# Fitting a nanobody to a Bacteroidota ATP-binding protein

How do you cover a greasy patch of protein when charges surround it? That is the problem at this site on an ATP-binding protein from Bacteroidota, where helices display leucines and isoleucines close to acidic and basic side chains. A binder has to bury the hydrocarbon without stranding a charge away from water.

The target sequence, possibly one domain of the full protein: MNYSYKIPCRKEKLRDIRGFVKEVLNKHSISEIDVSTLVLAIDEVCANLIIHGHGCNPKDSIELEIKVAGDLRVEFNIIDSVDMFDISAYKEPKIEDVVRKQRKGGIGLILVKRIMDDIQIIKESKKNICRLTKKVELR

The starting nanobody: EVKLVESGGGLVQPGGSLRLSCAASGSISSFLIIGWYRQTPGKQRDLVADILAGRRAQYGDSVKGRFTISRDNTKNTVYLQMNSLKPEDTAVYYCYGLLLTLKEYWGQGTQVTVSS

Folding the sequences together gives this model.
Amino acid sequence: MNYSYKIPCRKEKLRDIRGFVKEVLNKHSISEIDVSTLVLAIDEVCANLIIHGHGCNPKDSIELEIKVAGDLRVEFNIIDSVDMFDISAYKEPKIEDVVRKQRKGGIGLILVKRIMDDIQIIKESKKNICRLTKKVELR
Amino acid sequence: EVKLVESGGGLVQPGGSLRLSCAASGSISSFLIIGWYRQTPGKQRDLVADILAGRRAQYGDSVKGRFTISRDNTKNTVYLQMNSLKPEDTAVYYCYGLLLTLKEYWGQGTQVTVSS
């Protein structure tokens, strides 16, 4: 099952991302601890991207895809769209900085790396994708 | 208010075993991380072992294969089984917890001494 949600780069929209992740994972009867930890991890990555990558510019947007596989593998794809900006001005290190950054006030990217089973940065011609994967348990 | 209380420390000979216990006053299922750090005088606290999200254990390199972390949710207790102890394992062992709310808690520590 594939789910998608796109938001403008505004800090208050992080609440919508948290709700979206929680709703999708609960629909698949994923354990409460896995839901809570994945919400924290995805919130941290999205927050870093919006705040530090885009400077809270509401003309920019990010998209979150969630894929729930039958073997209980959840895949998150955080897609940094550049539709509103020249793609040649986009800086790939912002996504790497988000994944690797240690951060006060959240769980930090070190804990995101511990939570997830795999994290990949995928560069395409017009966008960058942060792919985060975790095998979860059911309720 | 969460409180972490360690027990089970003591003096042991090299090659011996000890089991540390950490009793939590709140449910340990509300911890994002619960586990053990240790500190020798003049050094930073080092990760010994922890359990992430109630299931996934991690170990410090120097204890991997010798120490085992486990939990008993019915007793709200986390255990550290320490086997094949070495003089280098001598330290104060601290129970550590990080709640899903991101609040941190530390126990008072328990001394483990491995005589050479």
């Amino acid at each position: 099952m594939n789910y998608s949600y796109k938001i403008p780069c505004r800090k208050e929209k992080l609440r919508d991302i948290r709700g979206f992740v929680k709703e999708v994972l609960n629909k698949h009867s994923i354990s409460e601890i896995d839901v809570s930890t994945l919400v924290l991890a995805i919130d941290e990555v999205c927050a870093n991207l919006i705040i530090h990558g885009h400077g809270c510019n509401p003309k920019d947007s990010i998209e979150l895809e969630i894929k729930v596989a039958g073997d209980l593998r959840v895949e998150f794809n955080i897609i940094d769209s550049v539709d509103m900006f020249d793609i040649s001005a986009y800086k790939e290190p912002k996504i790497e900085d988000v994944v690797r950054k240690q951060r006060k006030g959240g769980i930090g990217l070190i804990l995101v790396k511990r939570i997830m089973d795999d994290i990949q940065i995928i560069k395409e011609s017009k966008k960058n994708i942060c792919r985060l994967t975790k095998k979860v348990e059911l309720r | 208010e969460v409180k972490l209380v360690e027990s089970g420390g003591g003096l042991v000979q090299p090659g011996g075993s000890l089991r540390l216990s950490c009793a939590a006053s709140g449910s340990i299922s509300s911890f994002l991380i619960i586990g053990w750090y240790r500190q020798t005088p003049g050094k930073q606290r080092d990760l010994v072992a922890d359990i992430l999200a109630g299931r996934r254990a991690q170990y410090g390199d120097s204890v991997k294969g010798r120490f085992t972390i486990s939990r008993d949710n019915t007793k709200n207790t986390v255990y550290l089984q320490m086997n094949s102890l070495k003089p280098e394992d001598t330290a104060v062992y601290y129970c550590y917890g990080l709640l899903l709310t991101l609040k941190e808690y530390w126990g008072q520590g328990t001394q483990v001494t491995v005589s050479s």

Every structure and effect on binding here comes from computation, not experiment. Residues are numbered sequentially along each chain, without an antibody numbering scheme.

The starting model uses all three binding loops. In CDR1, L32 and I33 lie against the target's L111. In CDR2, D50, L52 and Q58 gather around the target's R114. In CDR3, L100 meets the target's S36, and L102 its G106 and I107. Each step makes substitutions in the running best, initially this design.

## Step 1: L32->E

Would the L32->E variant bind the target less well than the running best? Yes, far less well, the prediction says.

The binder's L32 rests against the target's T37 and L111, whereas the glutamate variant finds no reliable pose. Putting a carboxylate on this largely nonpolar surface probably costs too much hydration. Leucine stays.

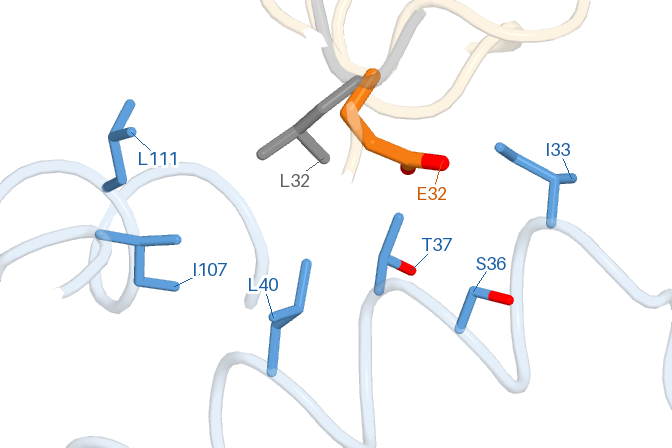
L32->E overlaid on the earlier pose near the target's T37, L40 and L111, with the old side chain gray, the new one orange and target residues blue. Dashes in these pictures mark polar contacts in a single prediction; a bond that most other predictions lack is treated as absent in the text.

## Step 2: R55->N

Following R55->N, how does the binder compare with the running best? It is predicted to bind comparably.

In this design, neither arginine nor asparagine at this CDR2 position keeps a lasting contact with the target, so there seems little to gain or lose. The running best keeps R55.

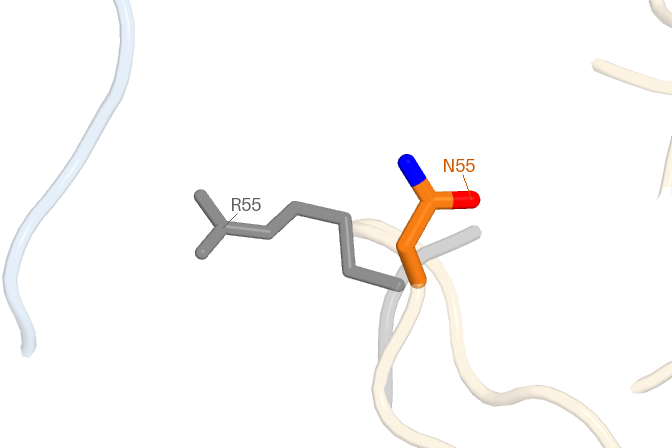
R55->N, with the old binder overlaid on the new pose and no target residue near enough to draw.

## Step 3: I33->Q and D50->S

Would I33->Q with D50->S hurt how this binder sticks to the target? Yes, it's predicted to hurt badly.

The binder's I33 covers the target's L111, and D50 forms a salt bridge with the target's R114. With a polar amide replacing one and an uncharged serine the other, the model cannot place the binder confidently. Either change could be responsible, and both are dropped.

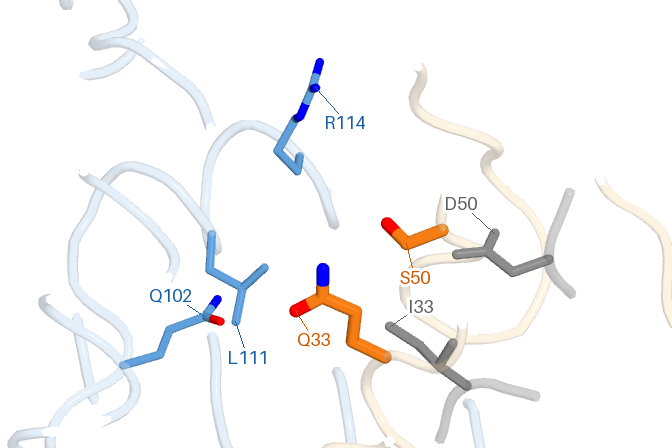
I33->Q and D50->S beside the target's Q102, L111 and R114.

## Step 4: L32->F

Would the L32->F variant bind less well than the running best? Yes, its predicted binding is far weaker.

Leucine's contacts with the target's T37 and L111 give way to an uncertain pose. Phenylalanine is also hydrophobic, so its larger, rigid ring may be hard to accommodate in this particular design. Leucine stays.

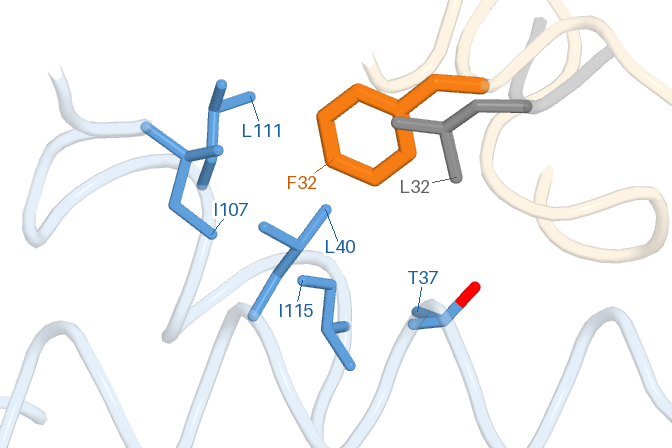
L32->F among the target's T37, L40, I107, L111 and I115.

## Step 5: L100->F

Following L100->F, how does the binder compare with the running best? It is predicted to bind better.

In CDR3, leucine reaches only the target's S36, while phenylalanine spreads across S36, T37 and L40. A broad ring plausibly covers this helix face more fully. CDR2 also engages: R55 gains a salt bridge to the target's D34, and R56 a backbone hydrogen bond to its R114. This variant becomes the running best.

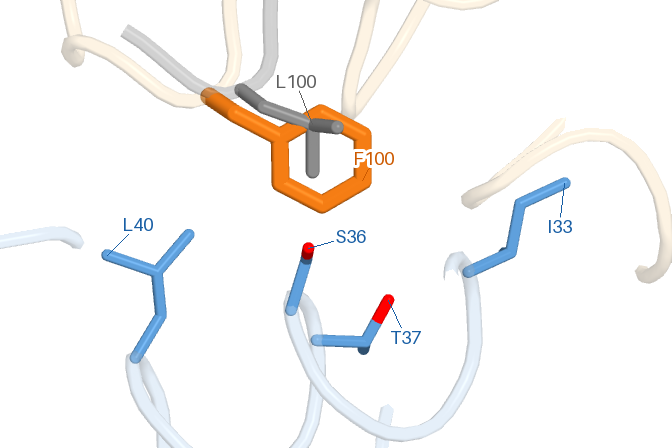
L100->F against the target's I33, S36, T37 and L40.

## Step 6: D50->Y and R55->K

Would D50->Y with R55->K hurt how this binder sticks? Yes, the model expects weaker binding.

Tyrosine trades the salt bridge with the target's R114 for packing on its I95 and V98. R55 bridges the target's D34 and E137, but lysine keeps only D34. The binder's R56 also loses its backbone hydrogen bond. New contacts from the binder's L47, Q58 and L98 apparently fail to compensate, and neither substitution is kept.

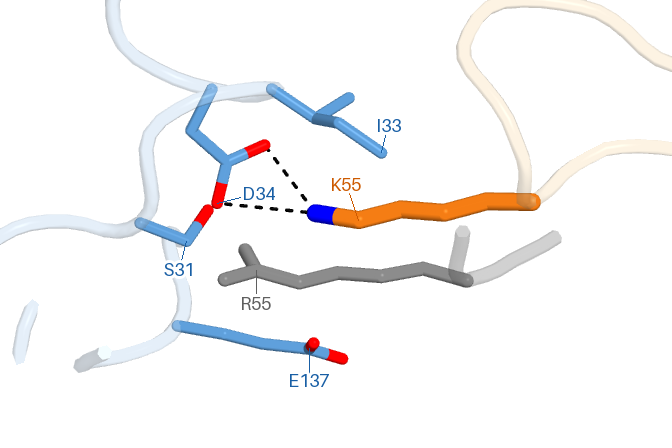
R55->K near the target's S31, I33, D34 and E137.

## Step 7: D50->W

Would the D50->W variant bind less well than the running best? Yes, predicted binding falls sharply.

Tryptophan cannot form aspartate's salt bridge with the target's R114, and no dependable pose emerges. Lost charge and added bulk may both contribute. Serine, tyrosine and tryptophan have now all appeared here in poorer designs, which suggests the charge pair matters. D50 stays.

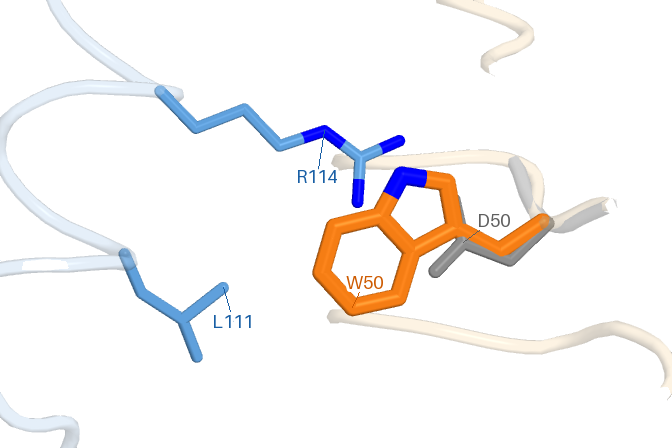
D50->W overlaid on the earlier pose beside the target's L111 and R114.

## Step 8: A53->G and A57->V

Following A53->G and A57->V, how does the binder compare with the running best? The computed binding is better.

Before and after, position 53 only grazes the target's I33 and T37, and position 57 its R114. Elsewhere, F100 gains packing on the target's I33 while L102 loses contact with its L40. These contacts don't clearly explain the gain, though CDR2 may settle differently. Both substitutions enter the running best.

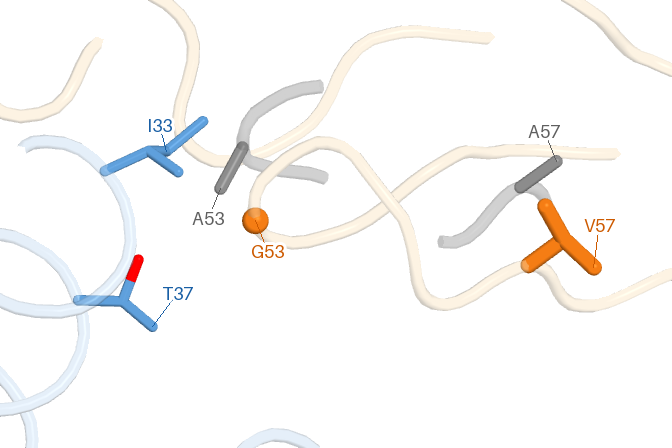
A53->G and A57->V, with the target's I33 and T37.

## Step 9: L32->F and R55->E

Would L32->F with R55->E hurt how this binder sticks? No, the prediction shows no real effect.

L32 makes only glancing contact by now, and phenylalanine nestles against the target's L40, I107, L111 and I115. Glutamate gives up arginine's salt bridges to the target's D34 and E137, sitting near the like-charged D34 but pairing with K134. Better packing may offset poorer charge matching. Given step 4, the ring's effect seems to depend on the surrounding design. Neither substitution is carried forward.

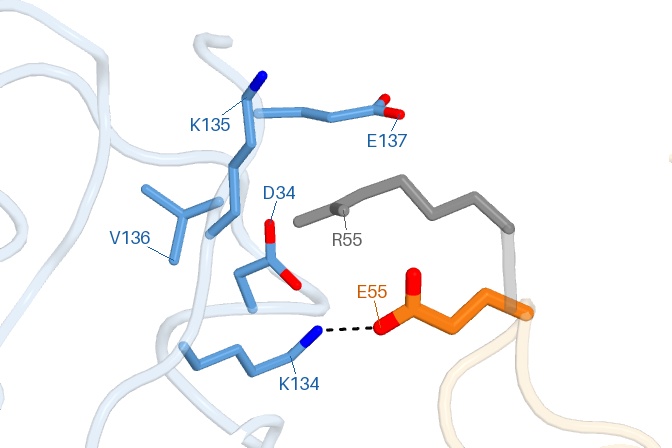
R55->E among the target's D34, K134, K135, V136 and E137.

## Step 10: G53->D and R55->F

Would the variant with G53->D and R55->F bind less well than the running best? Yes, it is modelled as weaker.

Aspartate only brushes the target's I33, T37 and K134. Phenylalanine holds no stable contact, forfeiting arginine's salt bridges and its hydrogen bond to the target's K135 backbone. The pose shifts, with R56 now against the target's I115 and F100 leaving its I33. The lost polar contacts are a plausible cause, but aspartate may contribute. Both substitutions are dropped.

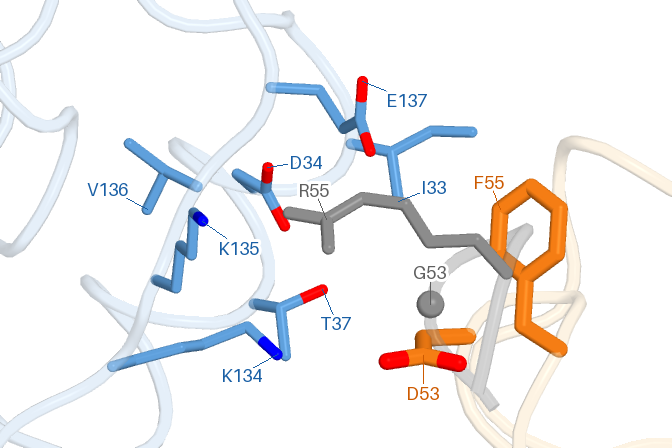
R55->F and G53->D near the target's I33, D34, T37, K134 and E137.

## Step 11: R55->W

Following R55->W, how does the binder compare with the running best? It is predicted to bind worse.

Tryptophan leans on the target's K134 but replaces none of arginine's bonds to D34, E137 and the K135 backbone. This lone substitution suggests that R55, dispensable in step 2, contributes now that it reaches those partners. Arginine stays.

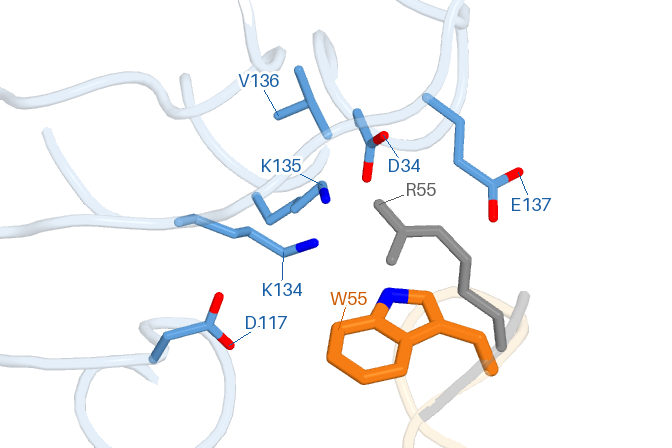
R55->W near the target's D34, D117, K134, K135 and E137.

## Step 12: R55->L and F100->Y

Would R55->L with F100->Y hurt how this binder sticks? Yes, a large loss is predicted.

Leucine loses arginine's polar network and finds no lasting contact. Tyrosine still covers the target's S36, T37 and L40 but no longer its I33, perhaps because the hydroxyl suits that nonpolar spot poorly. The two effects cannot be separated, and the running best is unchanged.

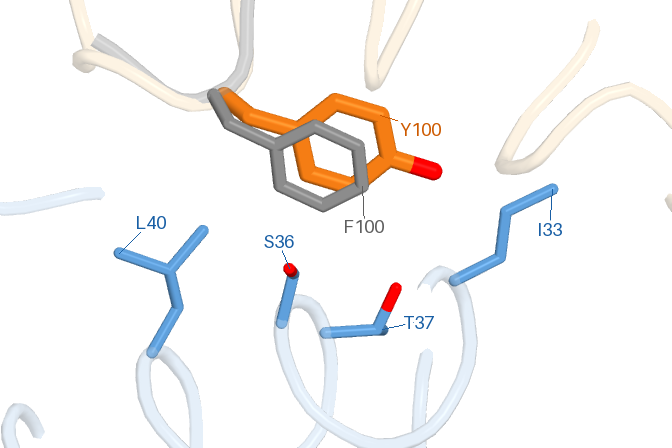
F100->Y against the target's I33, S36, T37 and L40.

## Step 13: S29->N and R56->K

Would the variant with S29->N and R56->K bind less well than the running best? No, it is expected to bind better.

CDR1 position 29 just skims the target's I33 either way. Lysine retains arginine's salt bridge to the target's D117 and hydrogen bond to the R114 backbone, and still sits near the like-charged K134. It adds hydrogen bonds to the target's M116 backbone and, through its own backbone, to R114. Its compact ammonium group may fit better here, though neither substitution is tested alone. Both join the running best.

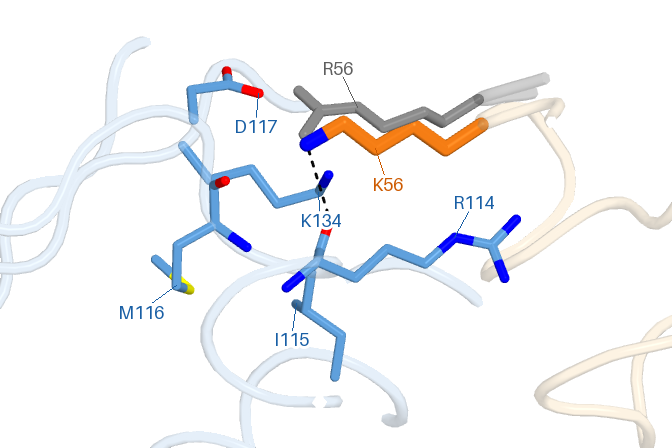
R56->K beside the target's R114, I115, M116, D117 and K134.

## Step 14: I33->E

Following I33->E, how does the binder compare with the running best? Its predicted binding is worse.

Glutamate forms salt bridges with the target's R103 and R114 but gives up isoleucine's packing on L111. Salt bridges must repay the cost of pulling charges from water, and these apparently are worth less than the hydrophobic contact. Isoleucine stays.

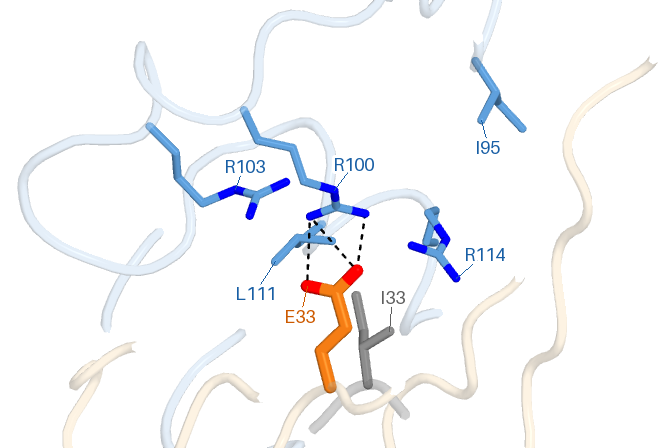
I33->E among the target's I95, R100, R103, L111 and R114.

## Step 15: I33->F and L102->F

Would I33->F with L102->F hurt how this binder sticks? Yes, severely, according to the model.

F33 keeps the target's L111 and adds its Q102. F102 exchanges the target's G106 for L40 and Q102 while keeping I107. The binder's N29 and L32 gain packing too, but K56 loses its hydrogen bond to the target's R114 backbone. The contacts alone don't account for so large a drop, though two bulky rings may strain the fit. Both are discarded.

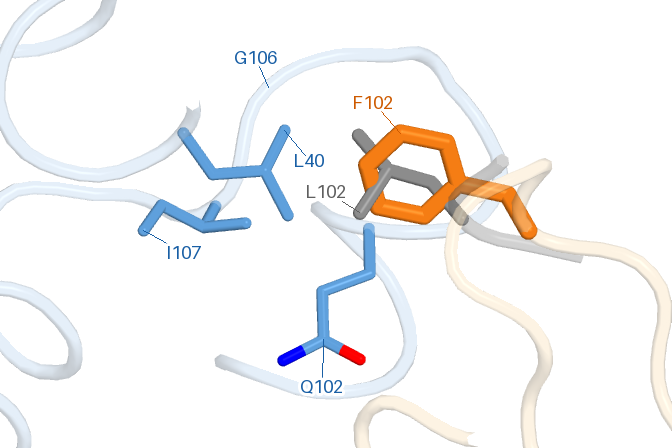
L102->F near the target's L40, Q102, G106 and I107.

## Step 16: K56->S and L102->I

Would the variant with K56->S and L102->I bind less well than the running best? No, it is predicted to bind about as well.

Serine keeps the hydrogen bond from its own backbone to the target's R114, but loses lysine's other hydrogen bonds and the D117 salt bridge. It also removes a positive charge from beside the target's K134, which may compensate. Isoleucine moves from the target's G106 and I107 to L40. Neither substitution is adopted.

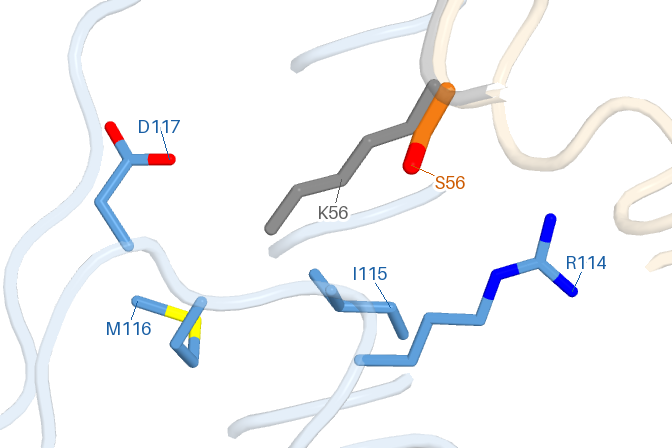
K56->S beside the target's R114, I115, M116 and D117.

## The best design

The best design overall comes from step 13 and carries S29->N, A53->G, R56->K, A57->V and L100->F. Its modelled interface is confident, and its predicted binding is far better than the start's.

Its sequence: EVKLVESGGGLVQPGGSLRLSCAASGSINSFLIIGWYRQTPGKQRDLVADILGGRKVQYGDSVKGRFTISRDNTKNTVYLQMNSLKPEDTAVYYCYGLLFTLKEYWGQGTQVTVSS

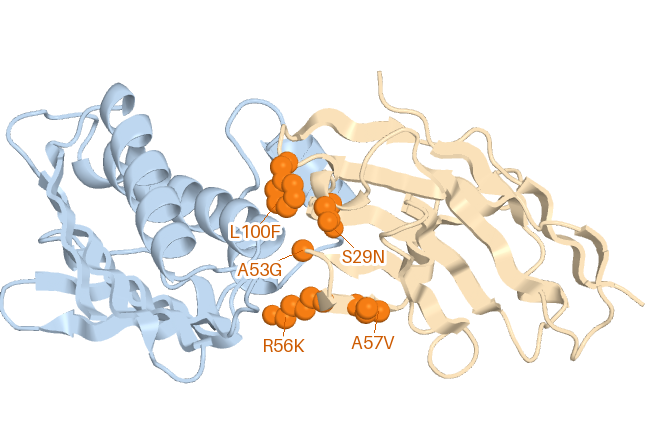
The final complex, with the target pale blue, the binder pale orange and side chains that differ from the start as orange spheres.

## What this target wants

The predictions favor a hydrophobic core of well-fitted side chains. Phenylalanine at binder position 100 covers the target's I33, S36, T37 and L40. Isoleucine at 33 meets the target's L111, leucine at 52 its R114 and I115, and leucine at 102 its G106 and I107.

Around that core, they favor matched charges: aspartate at 50 for the target's R114, with Q58 packed alongside, and arginine at 55 for its D34 and E137. Lysine at 56 suits the target's D117 and nearby backbone, although serine is tolerated together with I102. G53 and V57 help as a pair, for unclear reasons.

The predictions argue against glutamate at binder positions 32 and 33, replacing D50, hydrophobic residues at 55, and phenylalanines at 33 and 102 together. Phenylalanine at 32 depends on context. Extra contacts alone do not ensure better predicted binding, especially when they displace hydrophobic packing or a well-placed charge pair.